Antibody replacements on a helical face of the BAZ1A bromodomain

The surface at issue was a stretch of neighboring helices, edged by loops, on the bromodomain of human BAZ1A (UniProt Q9NRL2). It offered a binder a mixture of acidic, basic, neutral polar and hydrophobic side chains. The binder was an antibody Fv, made of the variable domains VH and VL.

The target had this sequence: GGVHELSAFEQLVVELVRHDDSWPFLKLVSKIQVPDYYDIIKKPIALNIIREKVNKCEYKLASEFIDDIELMFSNCFEYNPRNTSEAKAGTRLQAFFHIQAQKL

The antibody started as follows: VH: QVQLQESGPGLVKPSQTLSLTCTVSGGSISSGYSWHWIRQHPGKGLEWIGSIYYSGRTDYNPSLKSLVTISADTSKNQFSLKLSSVTAADTAVYYCARSIYKGRYYYFDYWGQGTTVTVSS VL: DIQMTQSPSSVSASVGDRVTITCKASQSISSWVAWYQQKPGKAPEPLIYAASSLQSGVPSRFSGSGSGTDFTLTISSLQPEDFATYYCQQANSFPLTFGQGTKLEIK

A model of the two together, with the target as the first chain:
């Protein structure tokens, strides 16, 4: 937890947002466009929410930050079949995240 | 770091229920991972038993269906295995493990140390 | 169920040798293969995921390749600490299944 850790979390979130495959994860899934999503996904989360939590210093441990990012990917894989554009993007972005997370 | 630790009896009699618990530290069982039981028979390879997801969903090896139950206790940060009607064939080292992916990969990045269970009369 | 068949069952090799272990799936599993190293008395440890991606902290002498049904794990220059049993695992579909293992013995 310190100022240096929070800066690292912010840097990693920025890199995820900039990645070409971030598009399914930028904001929470629209209930209007995907009516059954919240019936299936019990703990929704997205990059904008994670970034806000970083800005408010809500992560006390690196593991808490990593777990929210992994929850985001797990929700994608739970909701979306593996051959969908969303799941493919999730697979690529998660691989990128695993590389970047080694620096934490 | 996430750590997993198996606990439970090392000796179980035939026809009884094997009950094991995995305690997770350094991370939350309710985060977005899946949690698995895997066993290794003497002189043989590894066998996946089943999983429980952060959402509460379970998946079981069809070879053990009806006999296996995996459950979670989020207040204790634990997940558990119950295997009913055991025989000598259930003698194995039992591991708990974490997996990150659900839809494309299941690979086990953290494992417990393993606990030996012997089924003998 | 998808069967994973490893070969060889065991191999004896010298320090510095190149060692290749193969794993064949009973049906196509794309690149959804992981490899694990297990030393006596210890749990398996991850080496490779997605057929060719190296797990963090794993020495670069380990590499994986393949797609479809045929996969390989290669150790480019065998070290004494590489004595272990190696397992492949398919991650394509449930039930998740492992190869029978390859025991690597150092001469």

Every structure was a prediction, and every change in binding was computed from those structures rather than measured. Residues were numbered sequentially along each chain, without an antibody numbering scheme. A script chose the replacements, and each variant was compared with the parent sequence, meaning the best design up to that point.

The first variant, VH G103S, ranked just as poorly as the starting antibody. This replacement in CDR-H3, the third binding loop of VH, put a small hydroxyl side chain on a flexible glycine position. Neither antibody could be placed on the target with confidence, so there were no reliable contacts to compare, and the serine was dropped.

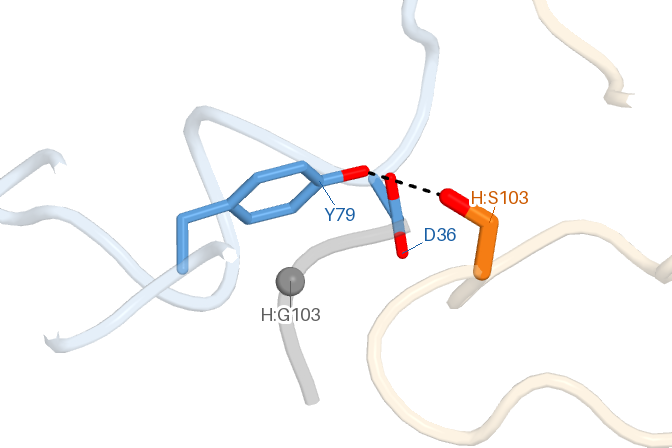
VH G103S is shown near target D36 and Y79, with the parent laid onto the variant's pose, the old residue in gray, the new in orange and the target's residues in blue. The close-ups each come from a single predicted structure, whose polar contacts are dashed; the text goes by what most predictions agree on, which may be fewer bonds.

Combining VH R104T and Y105R in CDR-H3 with VL N92D in CDR-L3 left the ranking equally low. These replacements moved a positive charge one place along the VH loop, removed an aromatic ring and added an acid to VL. The binding mode remained uncertain, and none was kept.

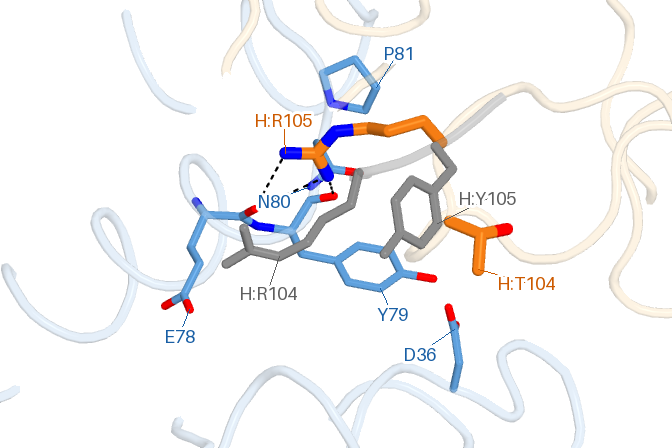
VH R104T and Y105R are shown with target D36, E78, Y79, N80 and P81, with the parent superimposed on the variant's pose.

VH I100P, on its own, also ranked no better than the start. Proline restricts the backbone and can change how a loop such as CDR-H3 sits, but no trustworthy complex emerged to show what it did here.

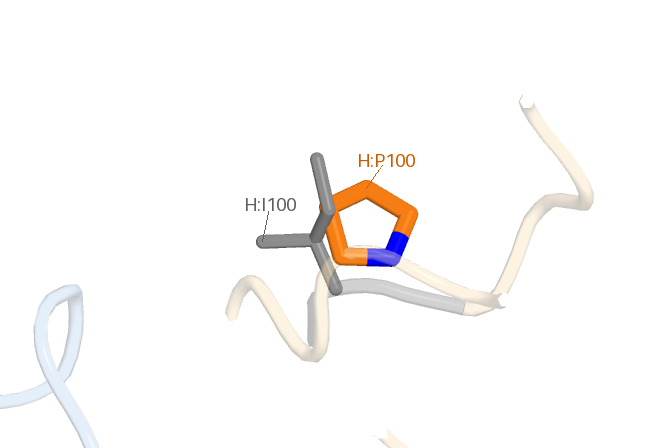
VH I100P is shown with the parent laid onto the variant's pose and no target residue near enough to draw.

Next came VH S30D in CDR-H1 with VL S53Y in CDR-L2, and the ranking again stayed poor. Trading two small serines for an acid and an aromatic ring did not settle the antibody on any site. The starting design remained the parent sequence.

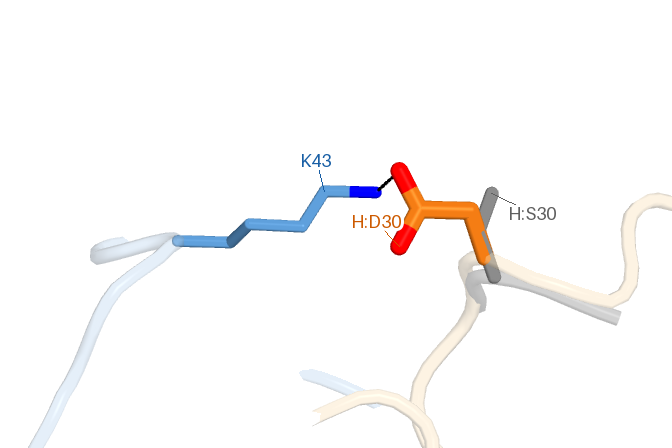
VH S30D is shown with target K43.

With VH S31Y in CDR-H1 and VH K102T in CDR-H3, predicted affinity rose sharply. The antibody now took up a well-defined position, with VH Y31 resting against target D67 and VH T102 against target Q94. Tyrosine offers much more packing surface than serine, while threonine is shorter than lisine's flexible chain and carries no charge, so either might have improved the fit against the helices. Because they arrived together, neither could take the credit alone. Both entered the parent sequence.

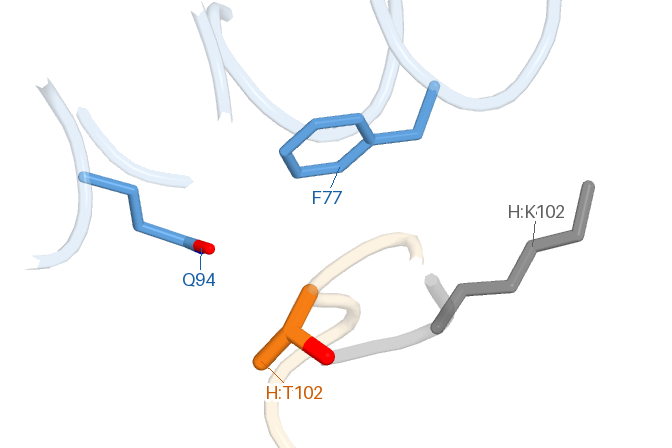
VH K102T is shown with target F77 and Q94, with the parent superimposed on the variant's pose.

The pairing of VH D59E in CDR-H2 with VH I100P ranked far worse. In the parent, VH I100 had leaned on target H98, while VH D59 made no lasting contact. In the variant, the whole binding mode became uncertain again. The proline might have disturbed CDR-H3, or the longer acid might have acted indirectly, but this variant could not separate the two. Both were discarded.

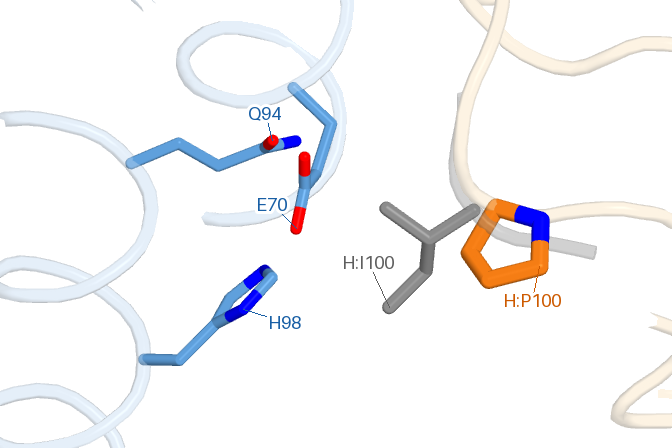
VH I100P is shown with target E70, Q94 and H98.

VH S30D together with VH R104D was computed to be favorable. At VH position 30, a hydrogen bond to target K43 became a salt bridge. At VH position 104, an arginine that had sat close to the equally positive target R82 gave way to an aspartate that only grazed target R82 and T91. The likely explanation was a better match of charges at these two basic loop residues, with attraction added at one and repulsion relieved at the other. Both aspartates were carried forward.

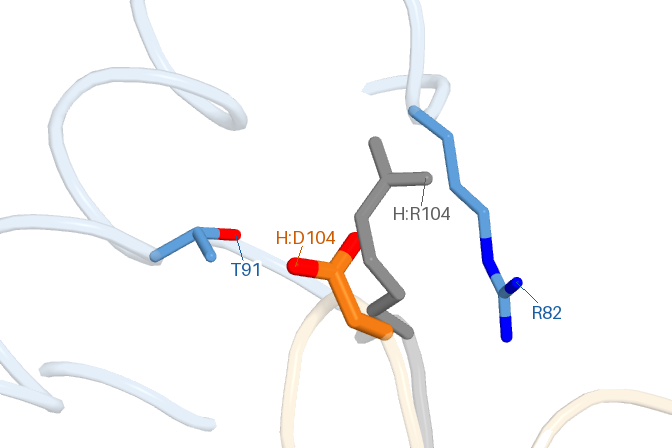
VH R104D is shown with target R82 and T91.

On this new parent, VH I100P with VH G103T ranked worse. VH I100 had only brushed target E70, Q94 and H98, whereas the proline settled against H98. The threonine kept the glycine's backbone hydrogen bond to target R82, and added packing against target F77 and a hydrogen bond to target T91. Elsewhere, VH D30 gained a backbone hydrogen bond to target K43, and VH D104 formed a salt bridge with target R82 and packed against T91. These gains did not explain the decline, although strain in the loop was one possibility. The parent sequence stood.

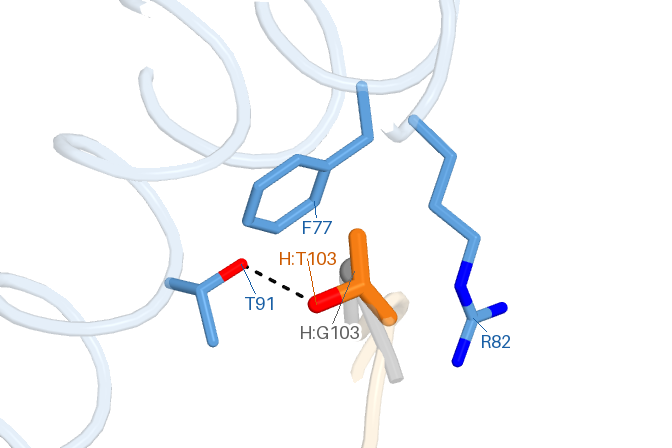
VH G103T is shown with target F77, R82 and T91.

When VH G103T was paired instead with VH F108M, predicted affinity fell. The threonine made the same contacts as before, and VH position 108, also in CDR-H3, had no steady contact with either side chain. VH R57 gained packing against target E78, and VH D104 a salt bridge with target R82. Meanwhile VH Y31 lost its packing against target D68, and VH T102 exchanged packing for a hydrogen bond at target Q94. This mixed picture pointed to no single cause, and neither replacement was retained.

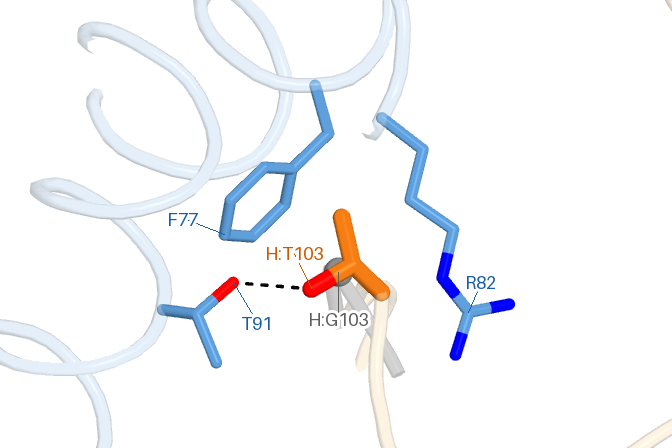
VH G103T, from the variant that also carried VH F108M, is shown with target F77, R82 and T91.

The single replacement VH D104T was computed to be unfavorable. Threonine packed against target T91, which the aspartate had only grazed, but lost the light contact with target R82. New hydrogen bonds appeared from the VH D30 backbone to target K43, from VH Y105 to target H98 and from VL Y49 to target Q102, yet they did not compensate. Since only one residue changed, the result suggested that a negative charge near target R82 was worth more than closer neutral packing. The aspartate stayed.

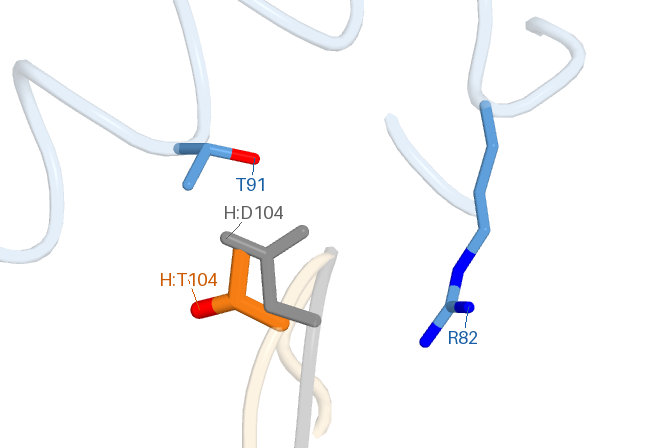
VH D104T is shown with target R82 and T91.

A variant carrying VH S34T, I100P and Y110V ranked worse than the parent sequence. Neither VH position 34 in CDR-H1 nor position 110 in CDR-H3 engaged the target steadily, before or after, and the proline only skimmed target E70 and H98. VH D104 gained a salt bridge with target R82, and VL L54 a backbone hydrogen bond to target Q102. The contacts left the loss unexplained, and all three replacements were set aside.

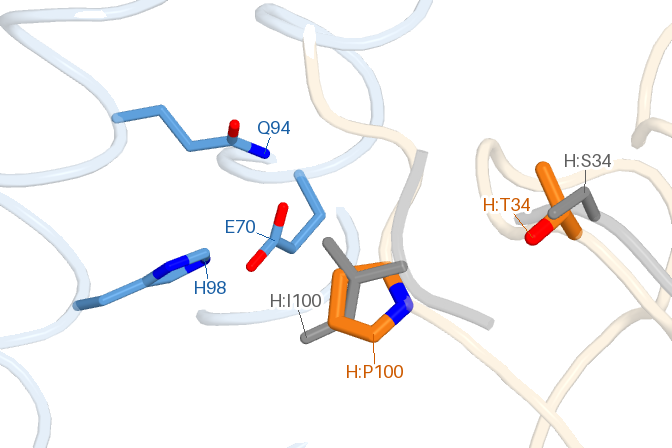
VH I100P and S34T are shown with target E70, Q94 and H98.

VH I100P with VL S53Y left predicted affinity about where it was. The proline lay against target H98, and the tyrosine reached the hydrophobic target I99, where the serine had made no steady contact. The backbone hydrogen bond to target S74 passed from VH G32 to VH Y33, and VH D30 gained one to target K43. At target R82, VH D104 gained a salt bridge while VH G103 lost its backbone hydrogen bond. Gains and losses might have cancelled, and the parent sequence was unchanged.

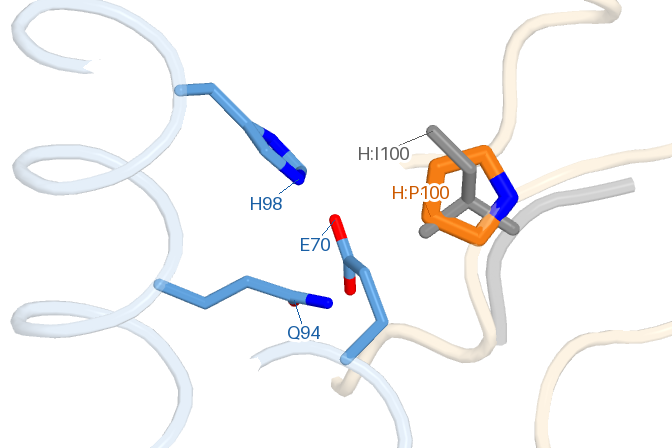
VH I100P, from the variant that also carried VL S53Y, is shown with target E70, Q94 and H98.

The combination of VH G27H, I100P and G103T with VL S53Y ranked better. In CDR-H1, where the glycine had made no lasting contact, VH H27 packed against target D67 and hydrogen bonded to it, a natural pairing of a polar ring with an acid. VH P100 rested on target H98 and VL Y53 on target I99. VH T103 preserved the backbone hydrogen bond to target R82, packed against target F77 and R82, and hydrogen bonded to target T91.

Around them, VH D30 gained a backbone hydrogen bond to target K43, and the one to target S74 again moved from VH G32 to Y33. VH T102 traded packing for a hydrogen bond at target Q94, and VH Y31 lost its packing against target D68. The histidine was the only replacement not seen before, but it was never tested alone, and the other three had never all been combined. The gain therefore belonged to the set, and all four entered the parent sequence.

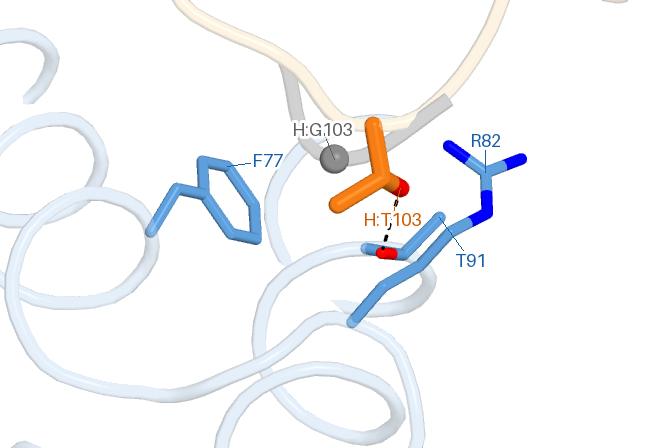
VH G103T, from the variant with four replacements, is shown with target F77, R82 and T91.

VH Y105N ranked about level with that parent. The tyrosine had packed against target A95 and H98, with hydrogen bonds to the A95 backbone and to H98. The smaller asparagine scarcely reached target H98, and VH D30 lost its backbone hydrogen bond to target K43. The contacts did not explain why these losses cost so little. The tyrosine was retained.

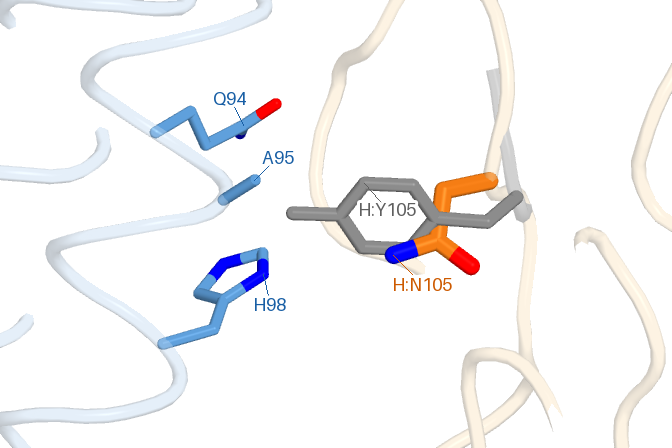
VH Y105N is shown with target Q94, A95 and H98.

With VL Q55Y in CDR-L2, predicted affinity was essentially unchanged. Neither side chain held a steady contact with the target. VH Y31 regained its packing against target D68, while VH T103 lost its packing against target R82 and VL Y49 lost hydrogen bonds to target Q102 and the H98 backbone. These indirect shifts brought no net advantage, and the glutamine stayed.

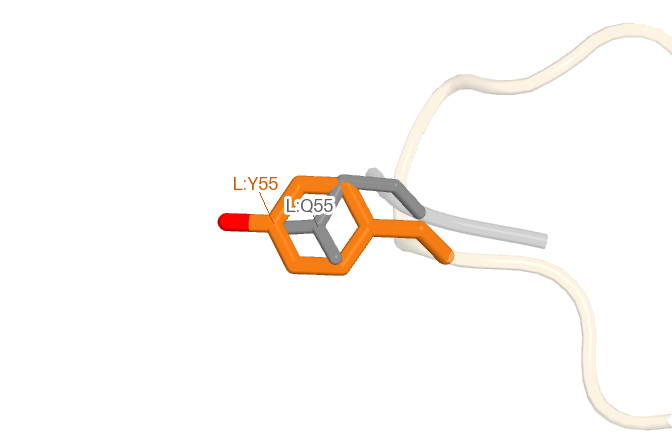
VL Q55Y is shown with no target residue close enough to draw.

The best design overall carried VH G27H, S30D, S31Y, I100P, K102T, G103T and R104D, together with VL S53Y. It ranked far better than the start, and its interface was predicted with confidence.

Its sequence was: VH: QVQLQESGPGLVKPSQTLSLTCTVSGHSIDYGYSWHWIRQHPGKGLEWIGSIYYSGRTDYNPSLKSLVTISADTSKNQFSLKLSSVTAADTAVYYCARSPYTTDYYYFDYWGQGTTVTVSS VL: DIQMTQSPSSVSASVGDRVTITCKASQSISSWVAWYQQKPGKAPEPLIYAASYLQSGVPSRFSGSGSGTDFTLTISSLQPEDFATYYCQQANSFPLTFGQGTKLEIK

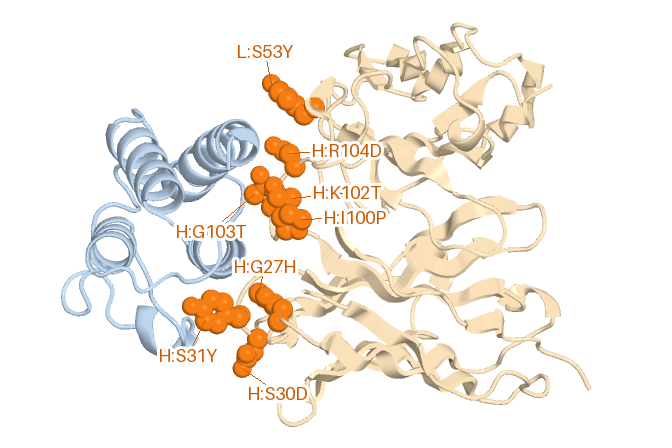
The whole final complex is shown with the target in pale blue, the antibody in pale orange and the side chains that differ from the start as orange spheres.

What did this target want from a binder? The predictions favored acids facing its basic loop residues, with VH D30 at target K43 and VH D104 at target R82. The evidence was most direct at VH position 104, where aspartate outranked threonine in a single replacement. They also favored tyrosine at VH position 31 together with a short, neutral threonine at 102, the pair with which a defined interface first appeared.

Aromatic and polar side chains covered the acidic helix. VH H27 and Y33 met target D67, VH Y31 met target D68 and L71, and VH Y54 and Y101 lay over target S74 and E78, with VH S55 and R57 also bonding to E78. Of these, only positions 27 and 31 were varied, so the roles of the others rested on the modelled structure alone. On the neighboring helix, compact VH T103, T102 and P100 met target T91, Q94 and H98, respectively, while VL Y49, Y53 and the L54 backbone covered target H98, I99 and Q102. VH Y105 lay there too, but asparagine served about as well.

The predictions argued against a positive charge beside target R82, and against assuming that VH P100 or T103 would help outside the combination in which they were kept. Variants that also altered VH positions 34, 59, 108 or 110, none of them steady contacts, all ranked worse. Above all, the predictions favored matched charges and loop residues that worked together, since added contacts alone often failed to raise predicted affinity.